# Reading the interface of a minibinder and a SET domain protein

A phenylalanine at the very tip of the target chain marks one edge of this binding site, which also includes hydrophobic patches and several acidic side chains. The target is a SET domain-containing protein from Betaproteobacteria, and the binder is an 80-residue minibinder. All structures and outcomes here are computed predictions, untested by experiment.

Target sequence: MTRDSGCQQGALAAALLEGLRKELYCELRPSTRHGIGVFAIRSIPKGIDPLVSRLKFRELRLSHSAVKTLPKAVQKALKMFCYFDEAGFLVPSTGLNVVDMAVYLNHDKEPNLRMQSDGSFLSLLSIRKGEELTMDYDHSFGAVHSF

Starting binder: MKVLFEKSYSYGDFELYAAFTSDGYIYVRLKRGDKTKKLKAPYSAEMFLEISLMIRLARQNKNPKKLMAQVMRLVFRSRR

Folding the sequences together gives this model.
């Protein structure tokens, strides 16, 4: 019983560690281009996706009566950002305190990332630790002109 | 099918219209001057939140190009 729990916890931790090793390349910082930008925390090889997002899989329905128990400011935020209908609100299981770093990618005409046709990214060249990651907002999927 | 939510954005010659429908799809129309792109994808609560956020940010920072790029990213990610 305890051994099975320990084995399961050990396997989950090993998988998480491997995921972090393979996936975490970036952090948010103030940017001289615009507001907040995405920056390399370590060298990023050419030809990889440095912004791999873990799948977020569950959305949960909260009844209107459950939502009414929340502070008024929270209810306002849910109405602003979440789908709702007569049965209640549909909310990501992560809550609202999670944001995809890719949202903060700034523009450059000579970018170091390209957005791919599946919504992932591709590093166009090696990116040094501390460099800002950028994309060309006008070029998607090899489209030469704006959408 | 019914349109359950509509979201829109307009700045300069850029327009975005998004309809979230009872069939579980988002229908997006992106316009820049004379050019129009129409997109369709399934949506989730996460995507609904992300699009709502991107539109709010675009209204504040008046950056329609970023909005269009991010909405296209979210649609294509959803089709994956």
């Amino acid at each position: 019983m305890t051994r099975d729990s320990g084995c399961q916890q050990g396997a989950l931790a090993a998988a998480l560690l491997e995921g972090l090793r393979k996936e975490l390349y970036c952090e948010l910082r103030p940017s001289t281009r615009h507001g907040i930008g995405v920056f390399a925390i370590r060298s990023i090889p050419k030809g990889i996706d440095p912004l791999v997002s873990r799948l977020k899989f569950r959305e949960l329905r909260l009844s209107h009566s459950a939502v009414k128990t929340l502070p008024k400011a929270v209810q306002k935020a849910l109405k602003m950002f979440c789908y709702f209908d007569e049965a209640g609100f549909l909310v990501p299981s992560t809550g609202l305190n999670v944001v995809d770093m890719a949202v903060y990618l700034n523009h450059d005409k000579e970018p170091n990332l390209r957005m791919q046709s599946d919504g992932s990214f591709l590093s166009l060249l090696s990116i040094r630790k501390g460099e800002e990651l950028t994309m060309d907002y006008d070029h998607s999927f090899g489209a030469v002109h704006s959408f | 099918m019914k349109v359950l939510f509509e979201k829109s954005y307009s700045y300069g010659d850029f327009e975005l219209y998004a309809a979230f429908t009872s069939d579980g799809y988002i229908y997006v129309r992106l316009k820049r001057g004379d050019k129009t792109k129409k997109l369709k994808a399934p949506y989730s609560a996460e995507m609904f939140l992300e699009i709502s956020l991107m539109i709010r940010l675009a209204r504040q920072n008046k950056n329609p190009k970023k909005l269009m790029a991010q909405v296209m990213r979210l649609v294509f990610r959803s089709r994956r």

Each step makes one or more changes to the incumbent, the best binder so far, and is judged against it.

## Step 1

Q: Would the K37N variant be predicted to bind better or worse than the incumbent?

A: Neither; about the same. On the binder's fourth strand, Lys37 rests against target Phe147, while the shorter asparagine meets neighboring Ser146. This looks like an even trade, and the starting design stays.

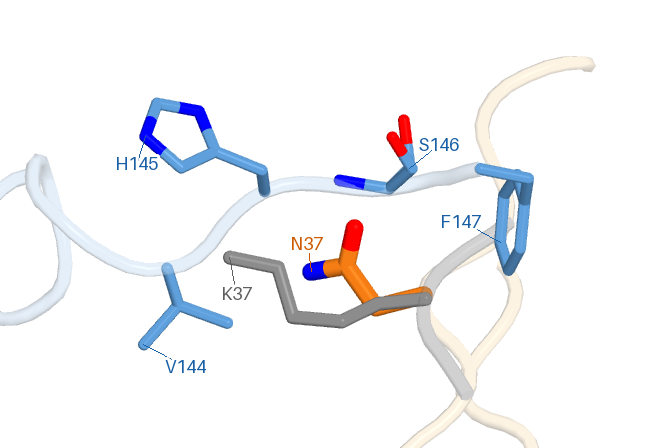
K37N beside target Ser146 and Phe147, with the old side chain gray, the new one orange and target residues blue. Only one of the repeated predictions is pictured each time, with dashes for its possible hydrogen bonds; the description keeps to bonds found in a majority of the models.

## Step 2

Q: If L4F goes into the binder, is the modelled complex more or less stable?

A: Less stable. Leu4, on the binder's first strand, lies against target Tyr83. A rigid ring may be too bulky there, but the variant cannot be placed reliably on the target, so this is conjecture. Leucine stays.

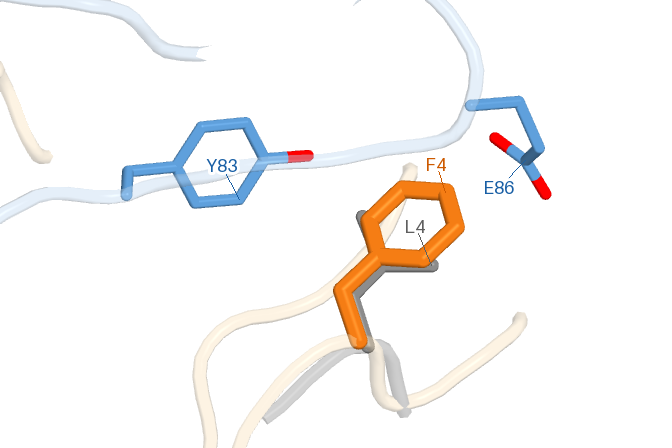
L4F near target Tyr83 and Glu86.

## Step 3

Q: Is K65R+Q70H expected to keep, gain or lose binding?

A: Likely to keep it. In the binder's second helix, Arg65 preserves lysine's contact with target Tyr137 and salt bridge to Asp138, adding a hydrogen bond to His107. Binder His70 exchanges glutamine's hydrogen bond to the target's Ala102 backbone for packing against Val103. With no net benefit, neither change is kept.

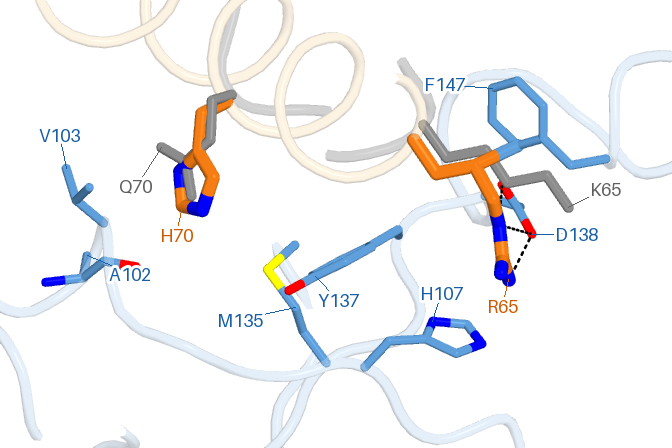
K65R+Q70H with target Ala102, Val103, His107, Tyr137 and Asp138.

## Step 4

Q: Should L30Y+A45S bind better or worse than the incumbent?

A: Worse, by prediction. Beforehand, Leu30 on the binder's third strand touches target Phe147, and Ala45 in its first helix nestles among target Glu59, Leu90 and Pro92. Both replacements put a hydroxyl where a nonpolar side chain sat. No dependable binding arrangement emerges to separate their effects, and both are dropped.

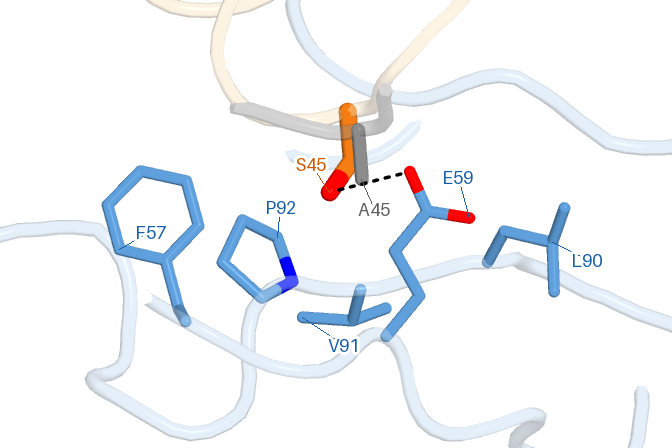
A45S among target Glu59, Leu90 and Pro92.

## Step 5

Q: Does A45G make the computed complex more or less stable?

A: Less stable, and the binder's placement becomes uncertain. Binder Ala45 hydrogen-bonds through its backbone to target Glu59 and fits against Leu90 and Pro92. Glycine removes the methyl group and tends to loosen helices, either of which could explain the loss. Alanine remains.

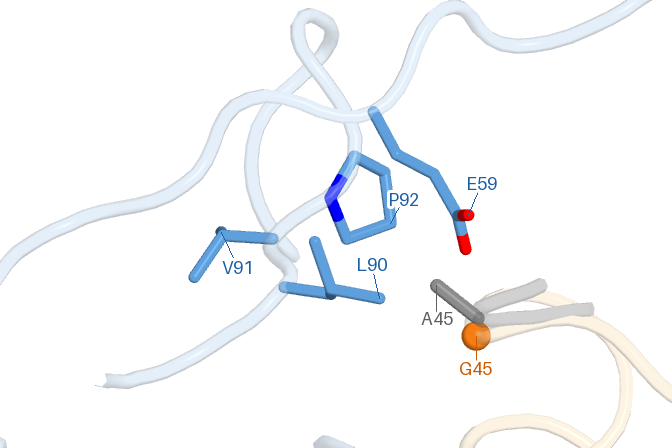
A45G with target Glu59, Leu90, Val91 and Pro92.

## Step 6

Q: Would you expect L53R to keep, gain or lose binding?

A: It is predicted to gain. Leu53, in the binder's first helix, only grazes target Phe81 and Val99. Arginine lies against Phe81 and hydrogen-bonds to the target backbone at Leu96 and Val98. Its long stem and polar tip seem to suit a ring with backbone carbonyls nearby. This variant becomes the incumbent.

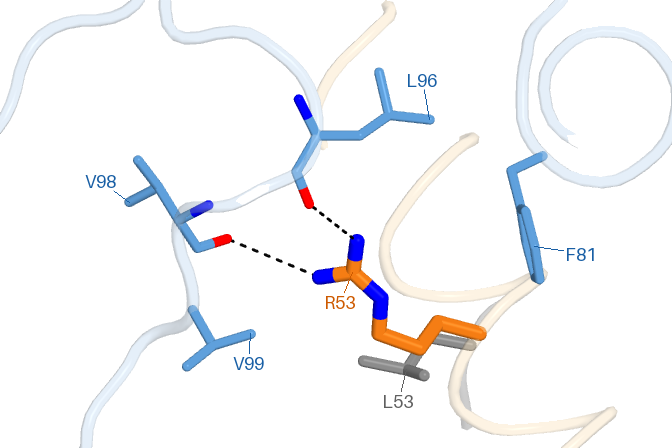
L53R with target Phe81, Leu96, Val98 and Val99.

## Step 7

Q: Is M72I predicted to bind better or worse than the incumbent?

A: Better. Met72, in the binder's second helix, contacts target Ser140 in the incumbent. Isoleucine instead meets target Met115, Phe141 and Val144, while binder Lys37 and Leu39 also gain contact with that valine. The compact, branched side chain probably fits this hydrophobic cluster more snugly. It is carried forward.

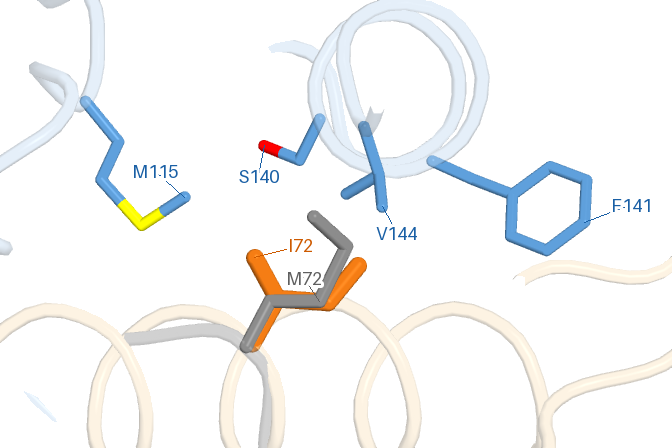
M72I with target Met115, Ser140, Phe141 and Val144.

## Step 8

Q: With K35E+F76L in the binder, is the modelled complex more or less stable?

A: More stable. Binder position 35, on the fourth strand, reverses charge but still touches target Phe141. In the second helix, binder Leu76 keeps phenylalanine's contacts with target Met115, Ser117 and Asp118 and adds Gly119, suggesting a closer fit. Binder Arg32 also gains a hydrogen bond to the target's Asp138 backbone. Both changes are kept, though their separate contributions are unknown.

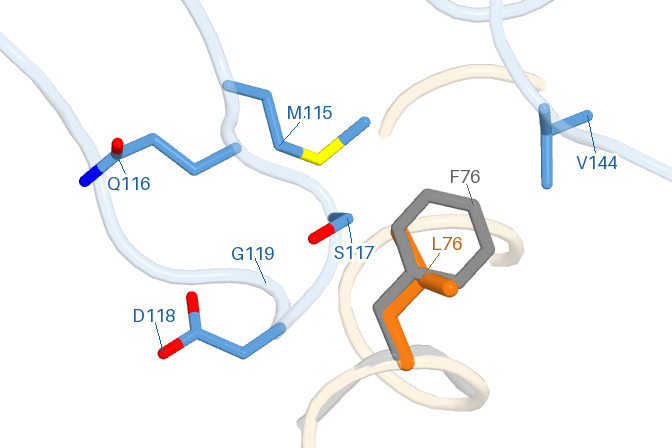
F76L beside target Met115, Ser117, Asp118 and Gly119.

## Step 9

Q: Is K38V+F48I+L49Y+R73F expected to keep, gain or lose binding?

A: Likely to lose it. In the binder's second helix, Phe73 still reaches target Met115 and Phe121 but cannot form arginine's salt bridge to Asp100. In the first helix, binder Ile48 loses target Phe81, and binder Tyr49 trades target Pro92 for a hydrogen bond to the Leu96 backbone. Binder Val38 preserves the fourth strand's backbone bonds to the target. A nonpolar ring beside an acid is a plausible cost, but no change is isolated. The set is discarded.

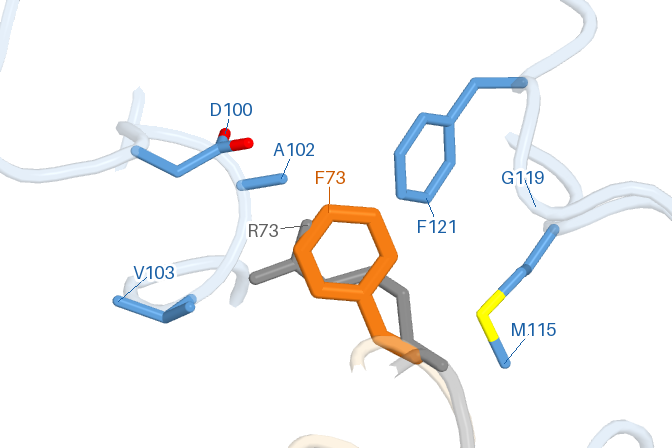
R73F with target Asp100, Val103, Met115 and Phe121.

## Step 10

Q: Would F48H be predicted to bind better or worse than the incumbent?

A: Neither; about the same. Binder Phe48 lies against target Phe81, Cys82 and Tyr83. Histidine gives up Phe81 but hydrogen-bonds to the Tyr83 backbone, which may offset the lost packing. The incumbent keeps phenylalanine.

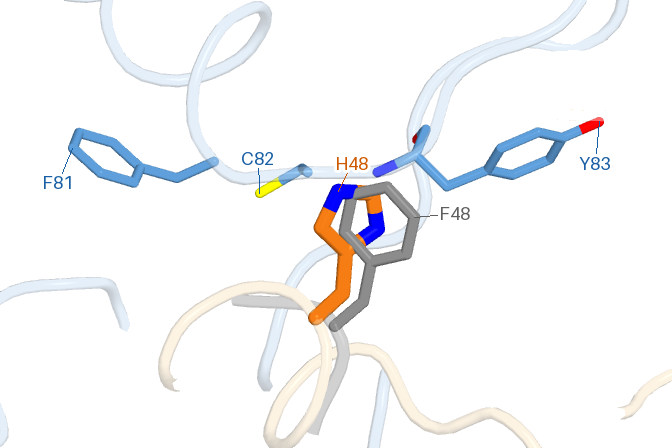
F48H beside target Phe81, Cys82 and Tyr83.

## Step 11

Q: If T36V goes in, is the computed complex more or less stable?

A: About equally stable. Threonine and the similarly shaped valine both just brush target Ser146 from the binder's fourth strand, so the hydroxyl seems to matter little. The change is not adopted.

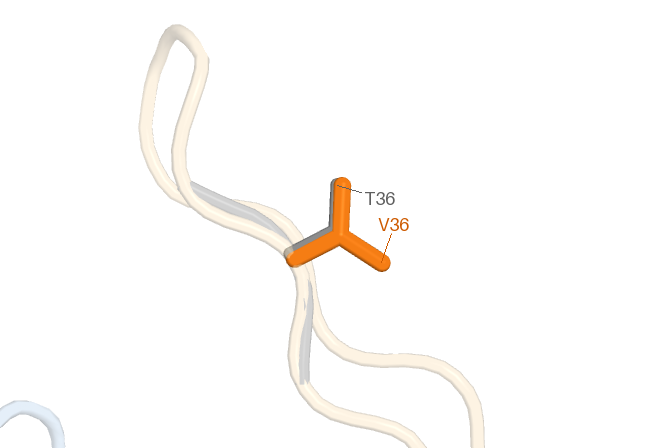
T36V, with no target residue close enough to be drawn.

## Step 12

Q: Should K38R+E46L+K65G+Q70N keep, gain or lose binding?

A: A gain is predicted. In the binder's first helix, Glu46 touches only target Phe57, whereas leucine also reaches Leu55 and Pro92, a patch suited to a nonpolar side chain. Binder Asn70 hydrogen-bonds to the target backbone at Val103 instead of Ala102 and rests against that valine. Binder Arg38 keeps lysine's contacts, while Gly65 surrenders the salt bridge to target Asp138 and most of the contact with Tyr137. Improved packing may outweigh that loss, but the credit belongs to the whole set, which is carried forward.

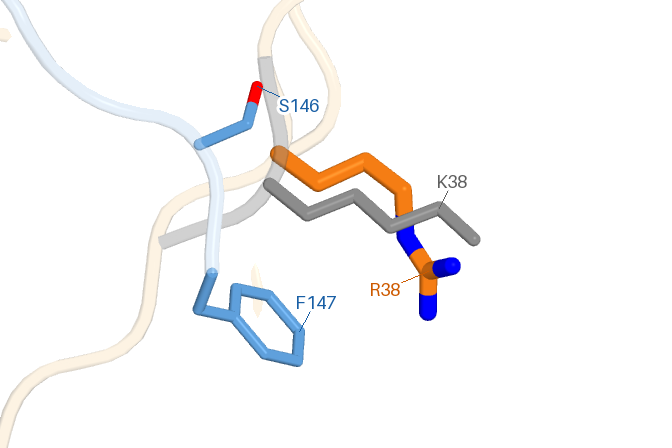
K38R beside target Ser146 and Phe147.

## Step 13

Q: Is R38H expected to bind better or worse than the incumbent?

A: About the same. With either residue, binder position 38 hydrogen-bonds through its backbone to target Ser146 and Phe147 and leans on the latter. Reliance on the backbone probably explains the tolerance. Arginine stays.

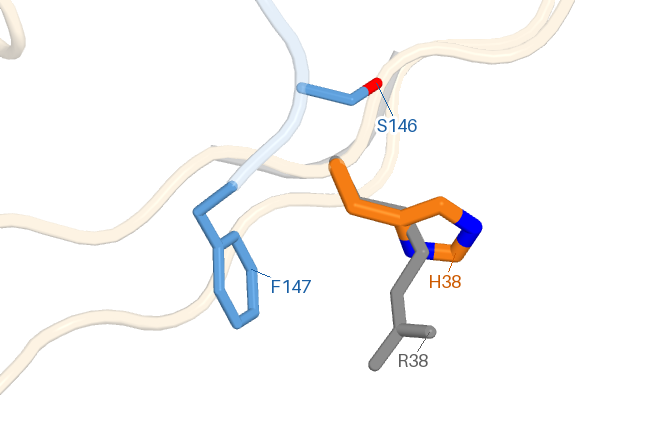
R38H beside target Ser146 and Phe147.

## Step 14

Q: Does L4I+F5V+K40W+Y43L leave the modelled complex more or less stable?

A: Less stable. Binder positions 4 and 5 on the first strand and 43 in a loop all still touch target Tyr83. Binder Ile4 adds target Asp85, but the smaller binder Val5 loses target Phe84. On the fourth strand, binder Trp40 meets target Phe147 as lysine does. Elsewhere, contacts shift around target Phe57 and Pro92. Thinner aromatic packing could contribute, though the cause is unresolved. None of these changes is kept.

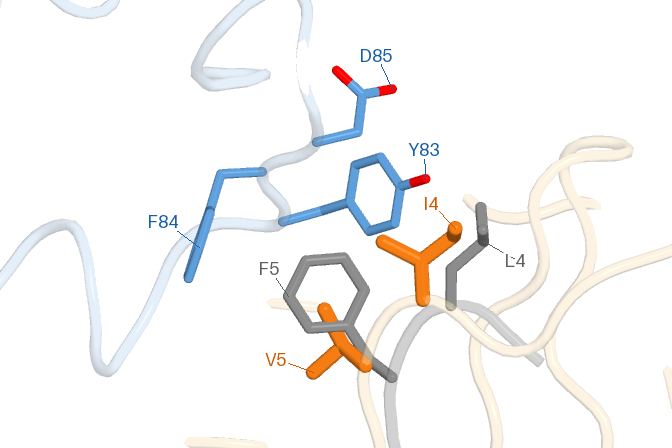
L4I+F5V with target Tyr83, Phe84 and Asp85.

## Step 15

Q: Is R32H+L39W+S52G+R73Y expected to keep, gain or lose binding?

A: Likely to lose a great deal. His32, on the binder's third strand, forfeits the salt bridge to target Asp138, and binder Tyr73 replaces the one to target Asp100 with a hydrogen bond. Gly52, in the binder's first helix, nearly loses touch with target Phe81. On the fourth strand, binder Trp39 spreads beyond target Val144 to Phe141, Ser146 and Phe147, without rescuing the set. Lost charge pairing, a looser helix or crowding could each contribute. The incumbent stands.

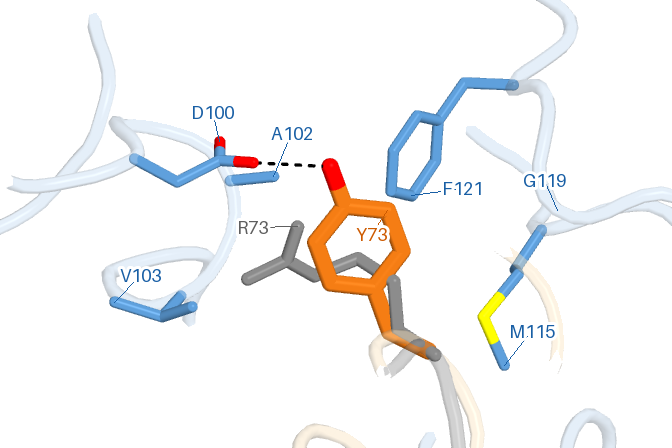
R73Y with target Asp100, Val103, Met115 and Phe121.

## Step 16

Q: Would R80Y be predicted to bind better or worse than the incumbent?

A: Worse. The binder's terminal Arg80 rests against target Asp118, whereas tyrosine finds no lasting partner. A flexible, positive side chain may suit this acidic spot even without a salt bridge. Arginine is retained.

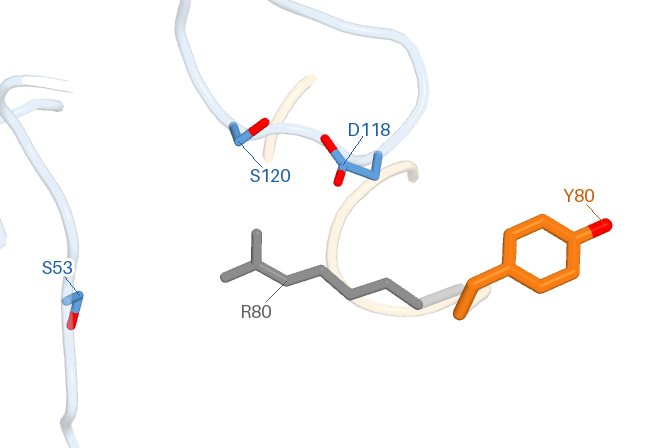
R80Y with target Ser53, Asp118 and Ser120.

## What this target wants

The best design comes from step 12 and carries K35E+K38R+E46L+L53R+K65G+Q70N+M72I+F76L. It is predicted to bind far better than the start, with a confidently modelled interface.

Final binder: MKVLFEKSYSYGDFELYAAFTSDGYIYVRLKRGDETKRLKAPYSALMFLEISRMIRLARQNKNPGKLMANVIRLVLRSRR

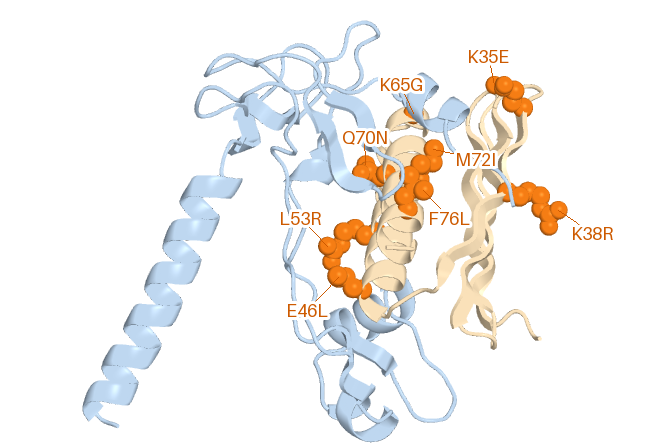
The final complex, with the target pale blue, the binder pale orange and side chains that differ from the start as orange spheres.

In the binder's first helix, the predictions favor alanine at 45 beside target Leu90, and arginine at 53 to reach the target backbone at Leu96 and Val98. Phenylalanine or histidine serves at binder position 48. Leucine at 46 fits the target's Leu55, Phe57 and Pro92 patch, although it is tested only in combination.

In the second helix, they favor isoleucine at 72 against target Met115, Phe141 and Val144, with leucine at 76 supported as part of a pair. The preferred design also keeps binder Arg32, Arg73 and Arg80 facing target Asp138, Asp100 and Asp118, respectively. Binder Leu4 and Phe5 cover target Tyr83, while binder position 38 holds the target's tail through its backbone and accepts arginine or histidine alike.

The predictions argue against phenylalanine at binder position 4, glycine at 45 and tyrosine at 80. Less certainly, because the evidence comes from combined changes, they also disfavor serine at 45 and aromatic rings in place of the salt-bridging arginines at 32 and 73.